Nanobody design against a blue copper domain protein

The target is a blue (type 1) copper domain-containing protein from Streptomycetaceae.

Target sequence, possibly one domain of the protein: MTVTETEYGLKLSRSSFTPGTYTFVADNAGHITHALSIDGPGVEDARTKDIQGGQMAPLTVTLKKGTYDLYCPVPGHKALGMDKRIEVG

Starting nanobody (VHH), numbered sequentially along the chain: QVQLVESGGGMVQPGGSLRLSCAASGFTFSRSAMHWVRRAPGKGPEWVSTIEGSGGTPSYADSVEGRFTISRDNAKNTLYLQMNSLKPEDTALYYCAKRKDDDGTENSVYWGQGTQVTVSS

Co-folded model of the target and the binder:
Amino acid sequence: MTVTETEYGLKLSRSSFTPGTYTFVADNAGHITHALSIDGPGVEDARTKDIQGGQMAPLTVTLKKGTYDLYCPVPGHKALGMDKRIEVG
Amino acid sequence: QVQLVESGGGMVQPGGSLRLSCAASGFTFSRSAMHWVRRAPGKGPEWVSTIEGSGGTPSYADSVEGRFTISRDNAKNTLYLQMNSLKPEDTALYYCAKRKDDDGTENSVYWGQGTQVTVSS
Repeated sequence: MTVTETEYGLKLSRSSFTPGTYTFVADNAGHITHALSIDGPGVEDARTKDIQGGQMAPLTVTLKKGTYDLYCPVPGHKALGMDKRIEVG
Repeated sequence: QVQLVESGGGMVQPGGSLRLSCAASGFTFSRSAMHWVRRAPGKGPEWVSTIEGSGGTPSYADSVEGRFTISRDNAKNTLYLQMNSLKPEDTALYYCAKRKDDDGTENSVYWGQGTQVTVSS
């Protein structure tokens, strides 16, 4: 599944999740450096390396039932709009 | 409709100061976080600073911390950026920005037209 990153937004290729292991491909469609972090139940320190404009990086996590935050950890980007909340049912 | 109008830019020598303003309308300013973003010639946008609606603890990019101060006047719907100790690398078009409400992901911020700051020796 793909997480498309721009200045300054995130778009997920799907909106419905069940518990399981997922590979989130962070696709930097923008011009500046971005990254992807995932926080939530059973997930610690899950983040990609920095991703230059036009490049991609994968992030594999195991999701449990609950709420997860996906966001860009580059300073200021989450506040500007690079975040999404997902529910895993 | 959200409108953001920046002003106060100009030409200054290194070490100089400028104060930028952003007049805001079309949304509840006092409840919105506001941001400054700059775009240097030929470069992508660089986040500069954020201030929360209540005027809580502001945040700054490392490159400007200690030199720039973001502030707001909620009674006047106006955002400010005080820029001190300006350097040639601060030369850029400065925008105030507001996060779009949860509606989509194509472009998640509103921008003004920008105000030019030029720092040259």

All structures and binding effects described here are computed predictions, and none has been measured.

The first step, H35L in the binder's CDR1, is predicted to destabilize the complex strongly. H35 rests against target A79 and L80, both in a helix, while the leucine variant cannot be placed reliably on the target. Leucine might seem a natural partner for these nonpolar residues, so the loss suggests that the flat shape or polar nitrogens of histidine matter. The starting design remains the parent sequence, the best so far and the basis for the next swap.

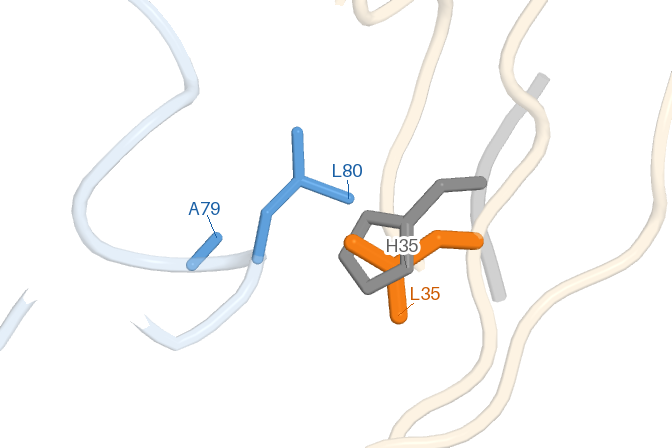
H35L beside target A79 and L80, with the old side chain in gray, the new one in orange and target residues in blue. The close-ups each come from a single predicted structure, whose polar contacts are dashed; the text goes by what most predictions agree on, which may be fewer bonds.

R99Y, in CDR3, also brings a large predicted destabilization and is dropped. R99 forms a salt bridge with target D83, hydrogen-bonds to the backbone of target K78 and lies against target L80 and G81. The variant has no dependable bound arrangement. Tyrosine offers bulk and a hydrogen-bond donor but no positive charge, which probably makes it a poor substitute opposite an aspartate.

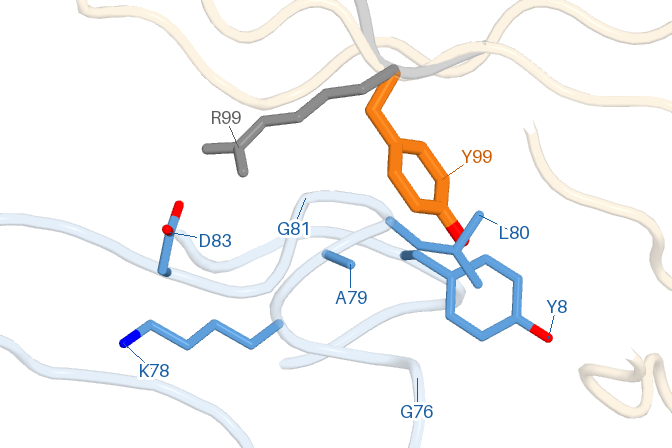
R99Y among target residues including K78, L80, G81 and D83.

Together, the CDR3 swaps R99S and S108V are predicted to destabilize the complex severely, and neither is kept. Serine is too short to reproduce the reach of R99 to target D83, and valine lacks the hydroxyl of S108, a residue that hydrogen-bonds to the backbone of target Y8. Either change could hurt, but the variant's position on the target is uncertain and their effects cannot be separated.

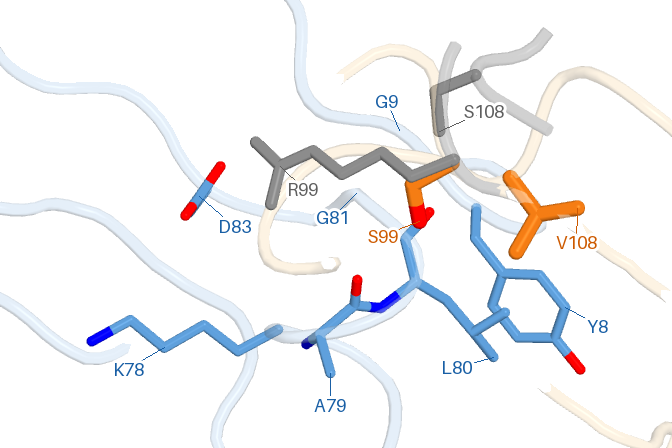
R99S and S108V with target residues including Y8, K78, L80 and D83.

The next step pairs H35F with R99N, and the modelled complex is greatly destabilized. Phenylalanine keeps a ring at the position facing target A79 and L80 but gives up histidine's polarity. Asparagine can donate hydrogen bonds, yet it is short and neutral and cannot form the salt bridge to target D83. No trustworthy structure emerges to show which matters more, and the parent sequence stands.

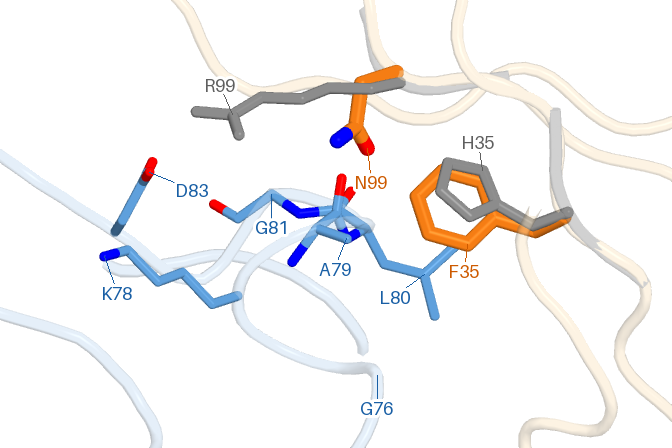
H35F and R99N near target K78, A79, L80 and D83.

T50F, in CDR2, is predicted to destabilize the complex sharply and is discarded. T50 only grazes target A79, so a larger side chain could in principle add contact. Instead, the binder loses its well-defined placement. A phenyl ring may be too large for the space beside the target helix, or it may disturb neighbouring binder residues.

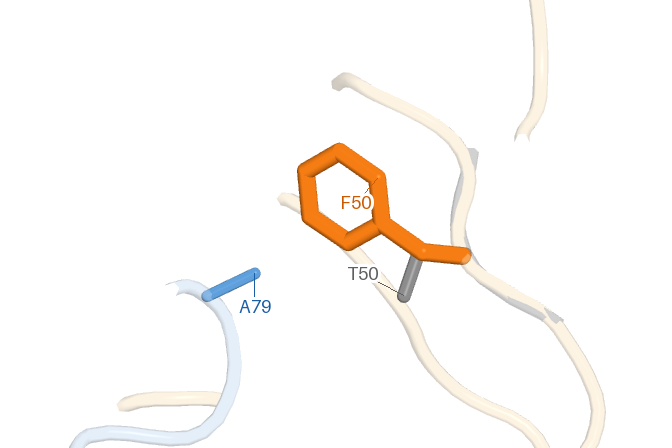
T50F next to target A79.

Combining R99V with D102W in CDR3 gives a large predicted destabilization, so the parent sequence is unchanged. Valine cannot supply arginine's polar links to target K78 and D83. D102 makes only glancing contact with target K84, and tryptophan replaces its negative charge with a bulky ring. With no reliable bound structure, loss of the arginine is a plausible cause, though the tryptophan may contribute.

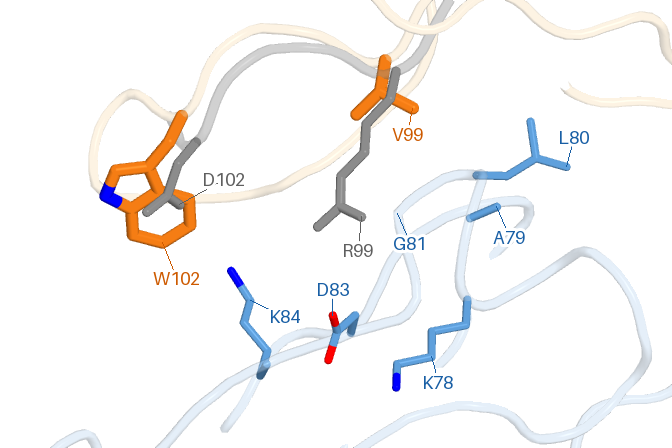
R99V and D102W with target residues including K78, D83 and K84.

S108F on its own is predicted to destabilize the complex, though less than the preceding swaps, and is not retained. The hydrogen bond from S108 to the backbone of target Y8 disappears, and F108 merely brushes that residue. The swap appears to surrender a polar contact without gaining useful aromatic packing in return.

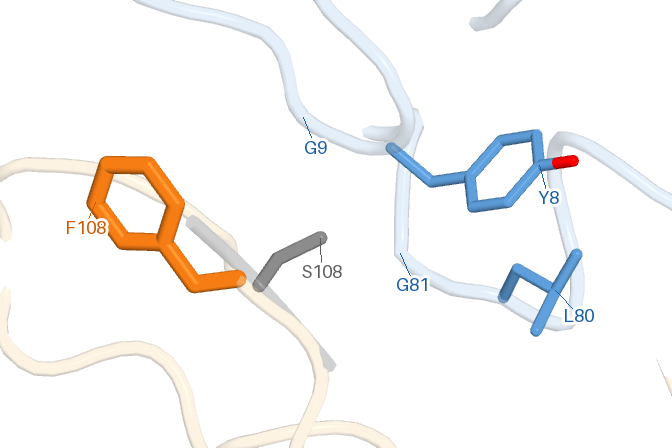
S108F beside target Y8, G9, L80 and G81.

G55T, in CDR2, leaves the predicted stability essentially unchanged. Neither glycine nor threonine makes lasting contact with the target here, which fits a position outside the interface with room for a small side chain. The parent sequence keeps G55.

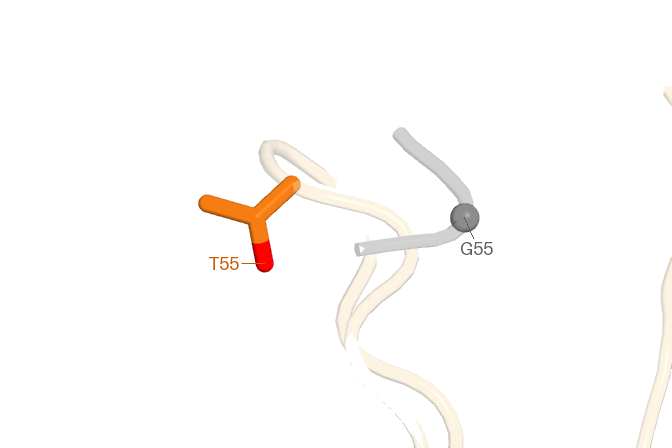
G55T, with no target residue close enough to be drawn.

R99L with S108I is predicted to destabilize the complex heavily, and both swaps are set aside. They put hydrocarbon side chains where the parent sequence makes polar contacts with target D83 and the backbones of target K78 and Y8. The variant settles into no convincing arrangement. Although R99 also touches target L80, a nonpolar replacement does not seem sufficient, at least in this pairing.

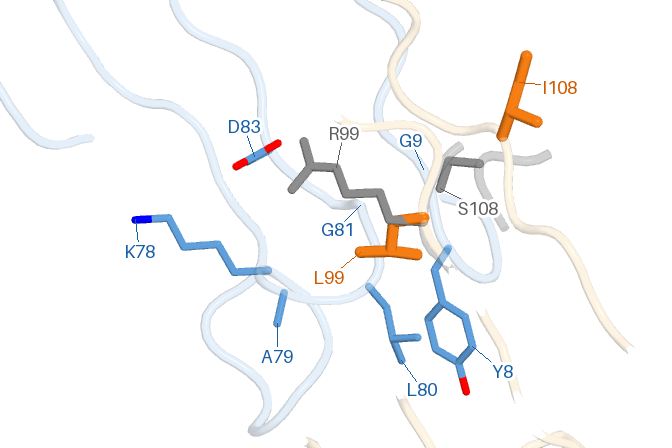
R99L and S108I among target residues including Y8, K78, L80 and D83.

A97Y, at the base of CDR3, is predicted to stabilize the complex. A97 scarcely reaches target L80, whereas Y97 sits against both target Y8 and L80 and hydrogen-bonds to the L80 backbone. The ring probably fills space between a target loop and the helix, while the hydroxyl offers a partner for an exposed backbone group. Binder V109 loses its close packing against target L80, a cost that is apparently outweighed. Y97 enters the parent sequence.

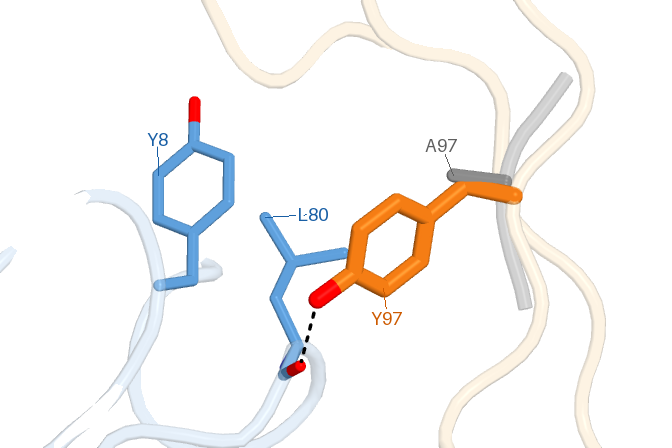
A97Y with target Y8 and L80.

The CDR3 swaps N107S and V109P together further stabilize the modelled complex, and both are carried forward. In the parent sequence, N107 lies against target G9 and G81 and hydrogen-bonds to the backbones of target L10 and G81, while V109 just skims target Y8 and L80. Neither S107 nor P109 holds a persistent target contact, so the contacts do not explain the gain. Proline restricts the backbone and might favor a useful loop shape, but neither swap is tested alone.

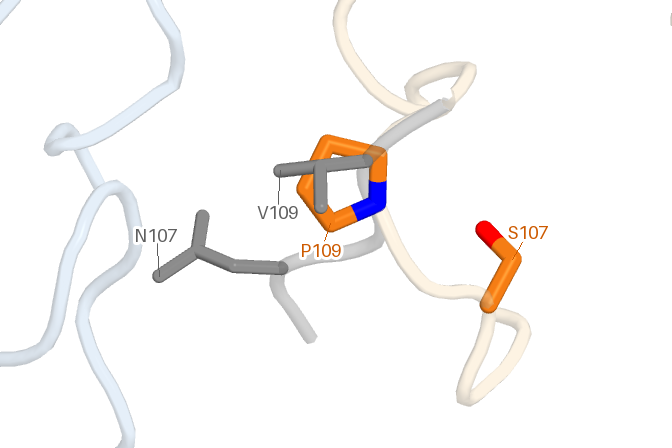
N107S and V109P, with no target residue near enough to show.

E106T with S108G, also in CDR3, is predicted to stabilize the complex, and this variant becomes the parent sequence. Neither position engages the target consistently before or after, as S108 has by now lost its hydrogen bond to target Y8. Direct contacts again offer no explanation. Removing a negative charge or allowing a tighter turn through glycine could help, though both ideas are conjecture. A residue's role can evidently shift as its neighbours change.

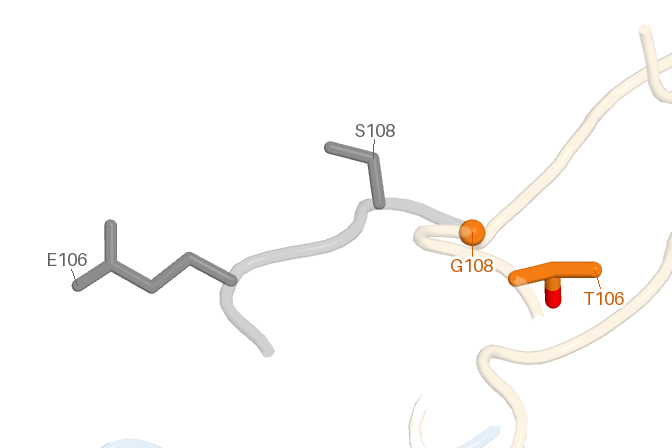
E106T and S108G, with no target residue in drawing range.

D102S has no appreciable effect on predicted stability and is not adopted. Neither aspartate nor serine stays in contact with the target at this CDR3 position. Elsewhere, binder R99 loses a hydrogen bond to the backbone of target A79 that it makes in the current parent sequence. That particular bond may contribute little, or its loss may be offset.

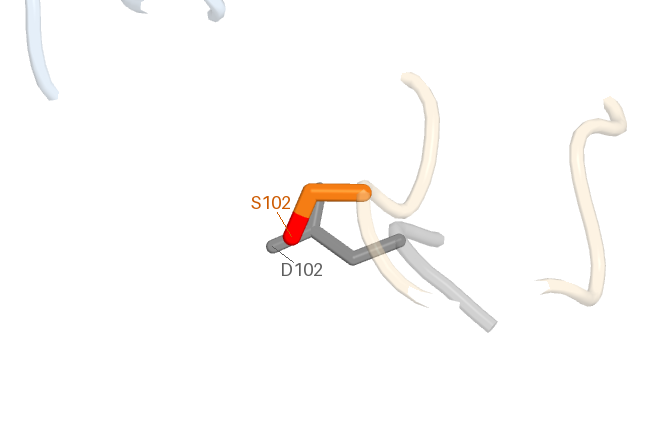
D102S, with no target residue close enough to appear.

Applied to the updated parent sequence, G55T is again predicted to be about neutral. Position 55 still has no sustained contact with the target as either residue, so the changes in CDR3 do not seem to have drawn this part of CDR2 into the interface. Glycine stays.

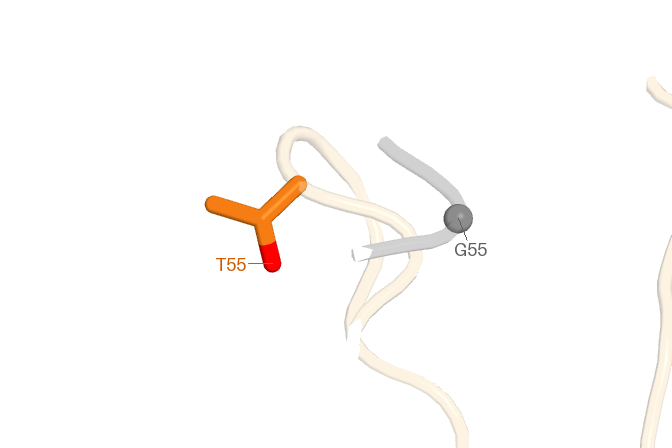
G55T, with no target residue near enough to include.

With Y97S, the complex is predicted to be strongly destabilized, and Y97 is retained. Serine keeps a hydroxyl but has neither the ring that meets target Y8 and L80 nor the same reach toward the L80 backbone. The variant cannot be positioned with confidence. Since tyrosine outperforms both alanine and serine, its size probably matters, although the value of the packing cannot be separated from that of the hydrogen bond.

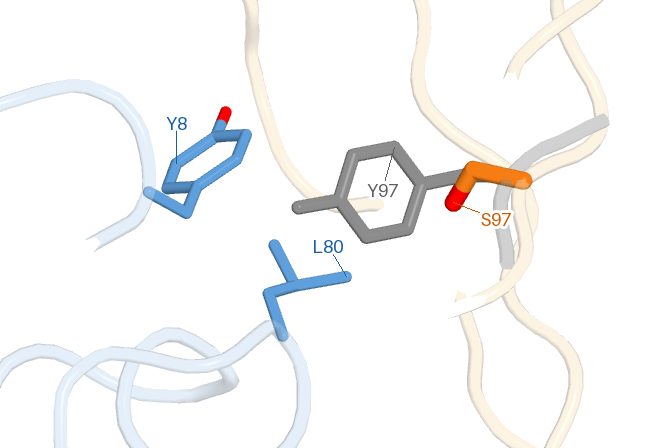
Y97S beside target Y8 and L80.

H35K and R99M together produce a severe predicted destabilization and are rejected. Lysine brings a flexible, charged side chain to the position facing nonpolar target A79 and L80. Methionine resembles the long stem of arginine but lacks the charged tip suited to target D83 and the backbones of target K78 and A79. The bound arrangement becomes uncertain, and either swap could be responsible.

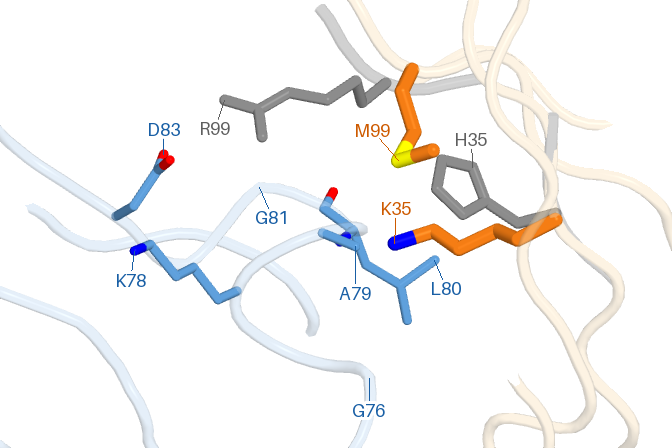
H35K and R99M near target K78, A79, L80 and D83.

Y97V combined with R99H is predicted to destabilize the complex greatly, leaving the parent sequence as it is. Valine is probably too short to span target Y8 and L80, and its side chain cannot hydrogen-bond. Histidine is shorter than arginine and mostly uncharged at neutral pH, making it a weaker candidate to pair with target D83. No reliable structure results, and the loss cannot be assigned to one swap.

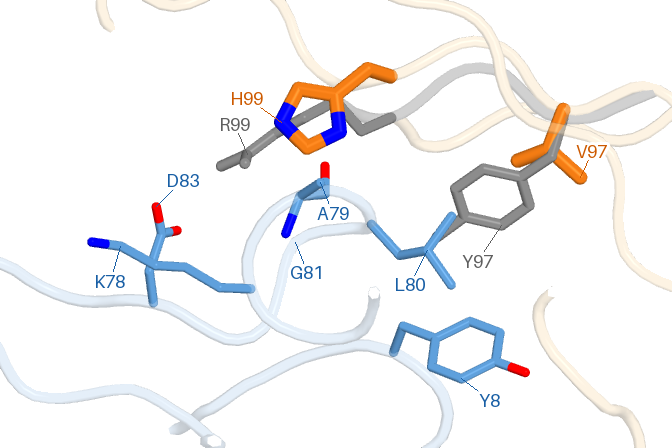
Y97V and R99H with target residues including Y8, L80 and D83.

The best design overall carries A97Y, E106T, N107S, S108G and V109P. Together these swaps are predicted to stabilize the complex greatly relative to the start, and the interface is modelled with confidence.

Final sequence: QVQLVESGGGMVQPGGSLRLSCAASGFTFSRSAMHWVRRAPGKGPEWVSTIEGSGGTPSYADSVEGRFTISRDNAKNTLYLQMNSLKPEDTALYYCYKRKDDDGTTSGPYWGQGTQVTVSS

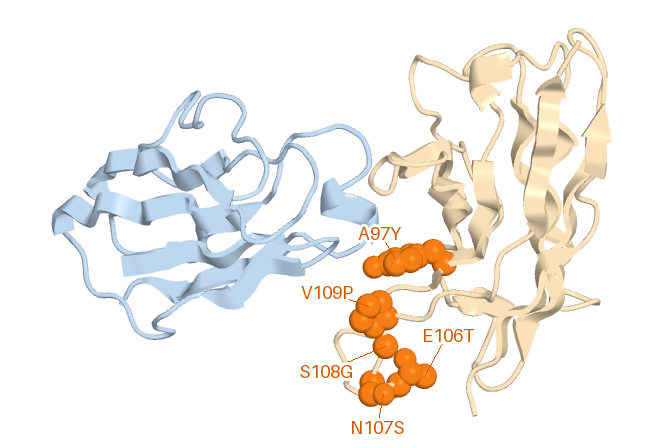
The whole final complex, with the target in pale blue, the binder in pale orange and side chains that differ from the start as orange spheres.

The predictions favor a binder that surrounds target L80 and Y8 with aromatic and nonpolar side chains while making polar contacts with the helix backbone and target D83. At binder position 97 they favor tyrosine, which reaches both Y8 and L80 on the target and adds a backbone hydrogen bond. At position 99 they favor arginine, which links target D83 with the backbones of target K78 and A79. Every variant lacking it fares far worse, although only R99Y isolates the position. At position 35, histidine against target A79 and L80 is preferred to leucine, and the paired swaps give no support to phenylalanine or lysine.

The binder's framework completes the modelled interface, with V37 against target Y8 and L80, P45 against target E7 and Y8, W47 against target P75, G76 and L80, and W111 against target Y8. These residues are never varied, so the case for keeping them rests on their contacts alone. In CDR3, the predictions favor T106, S107, G108 and P109 even without lasting target contacts, while G55T and D102S make little difference. They argue against shrinking Y97, replacing R99 or H35, and placing phenylalanine at position 50 or, at least in the starting loop, at position 108.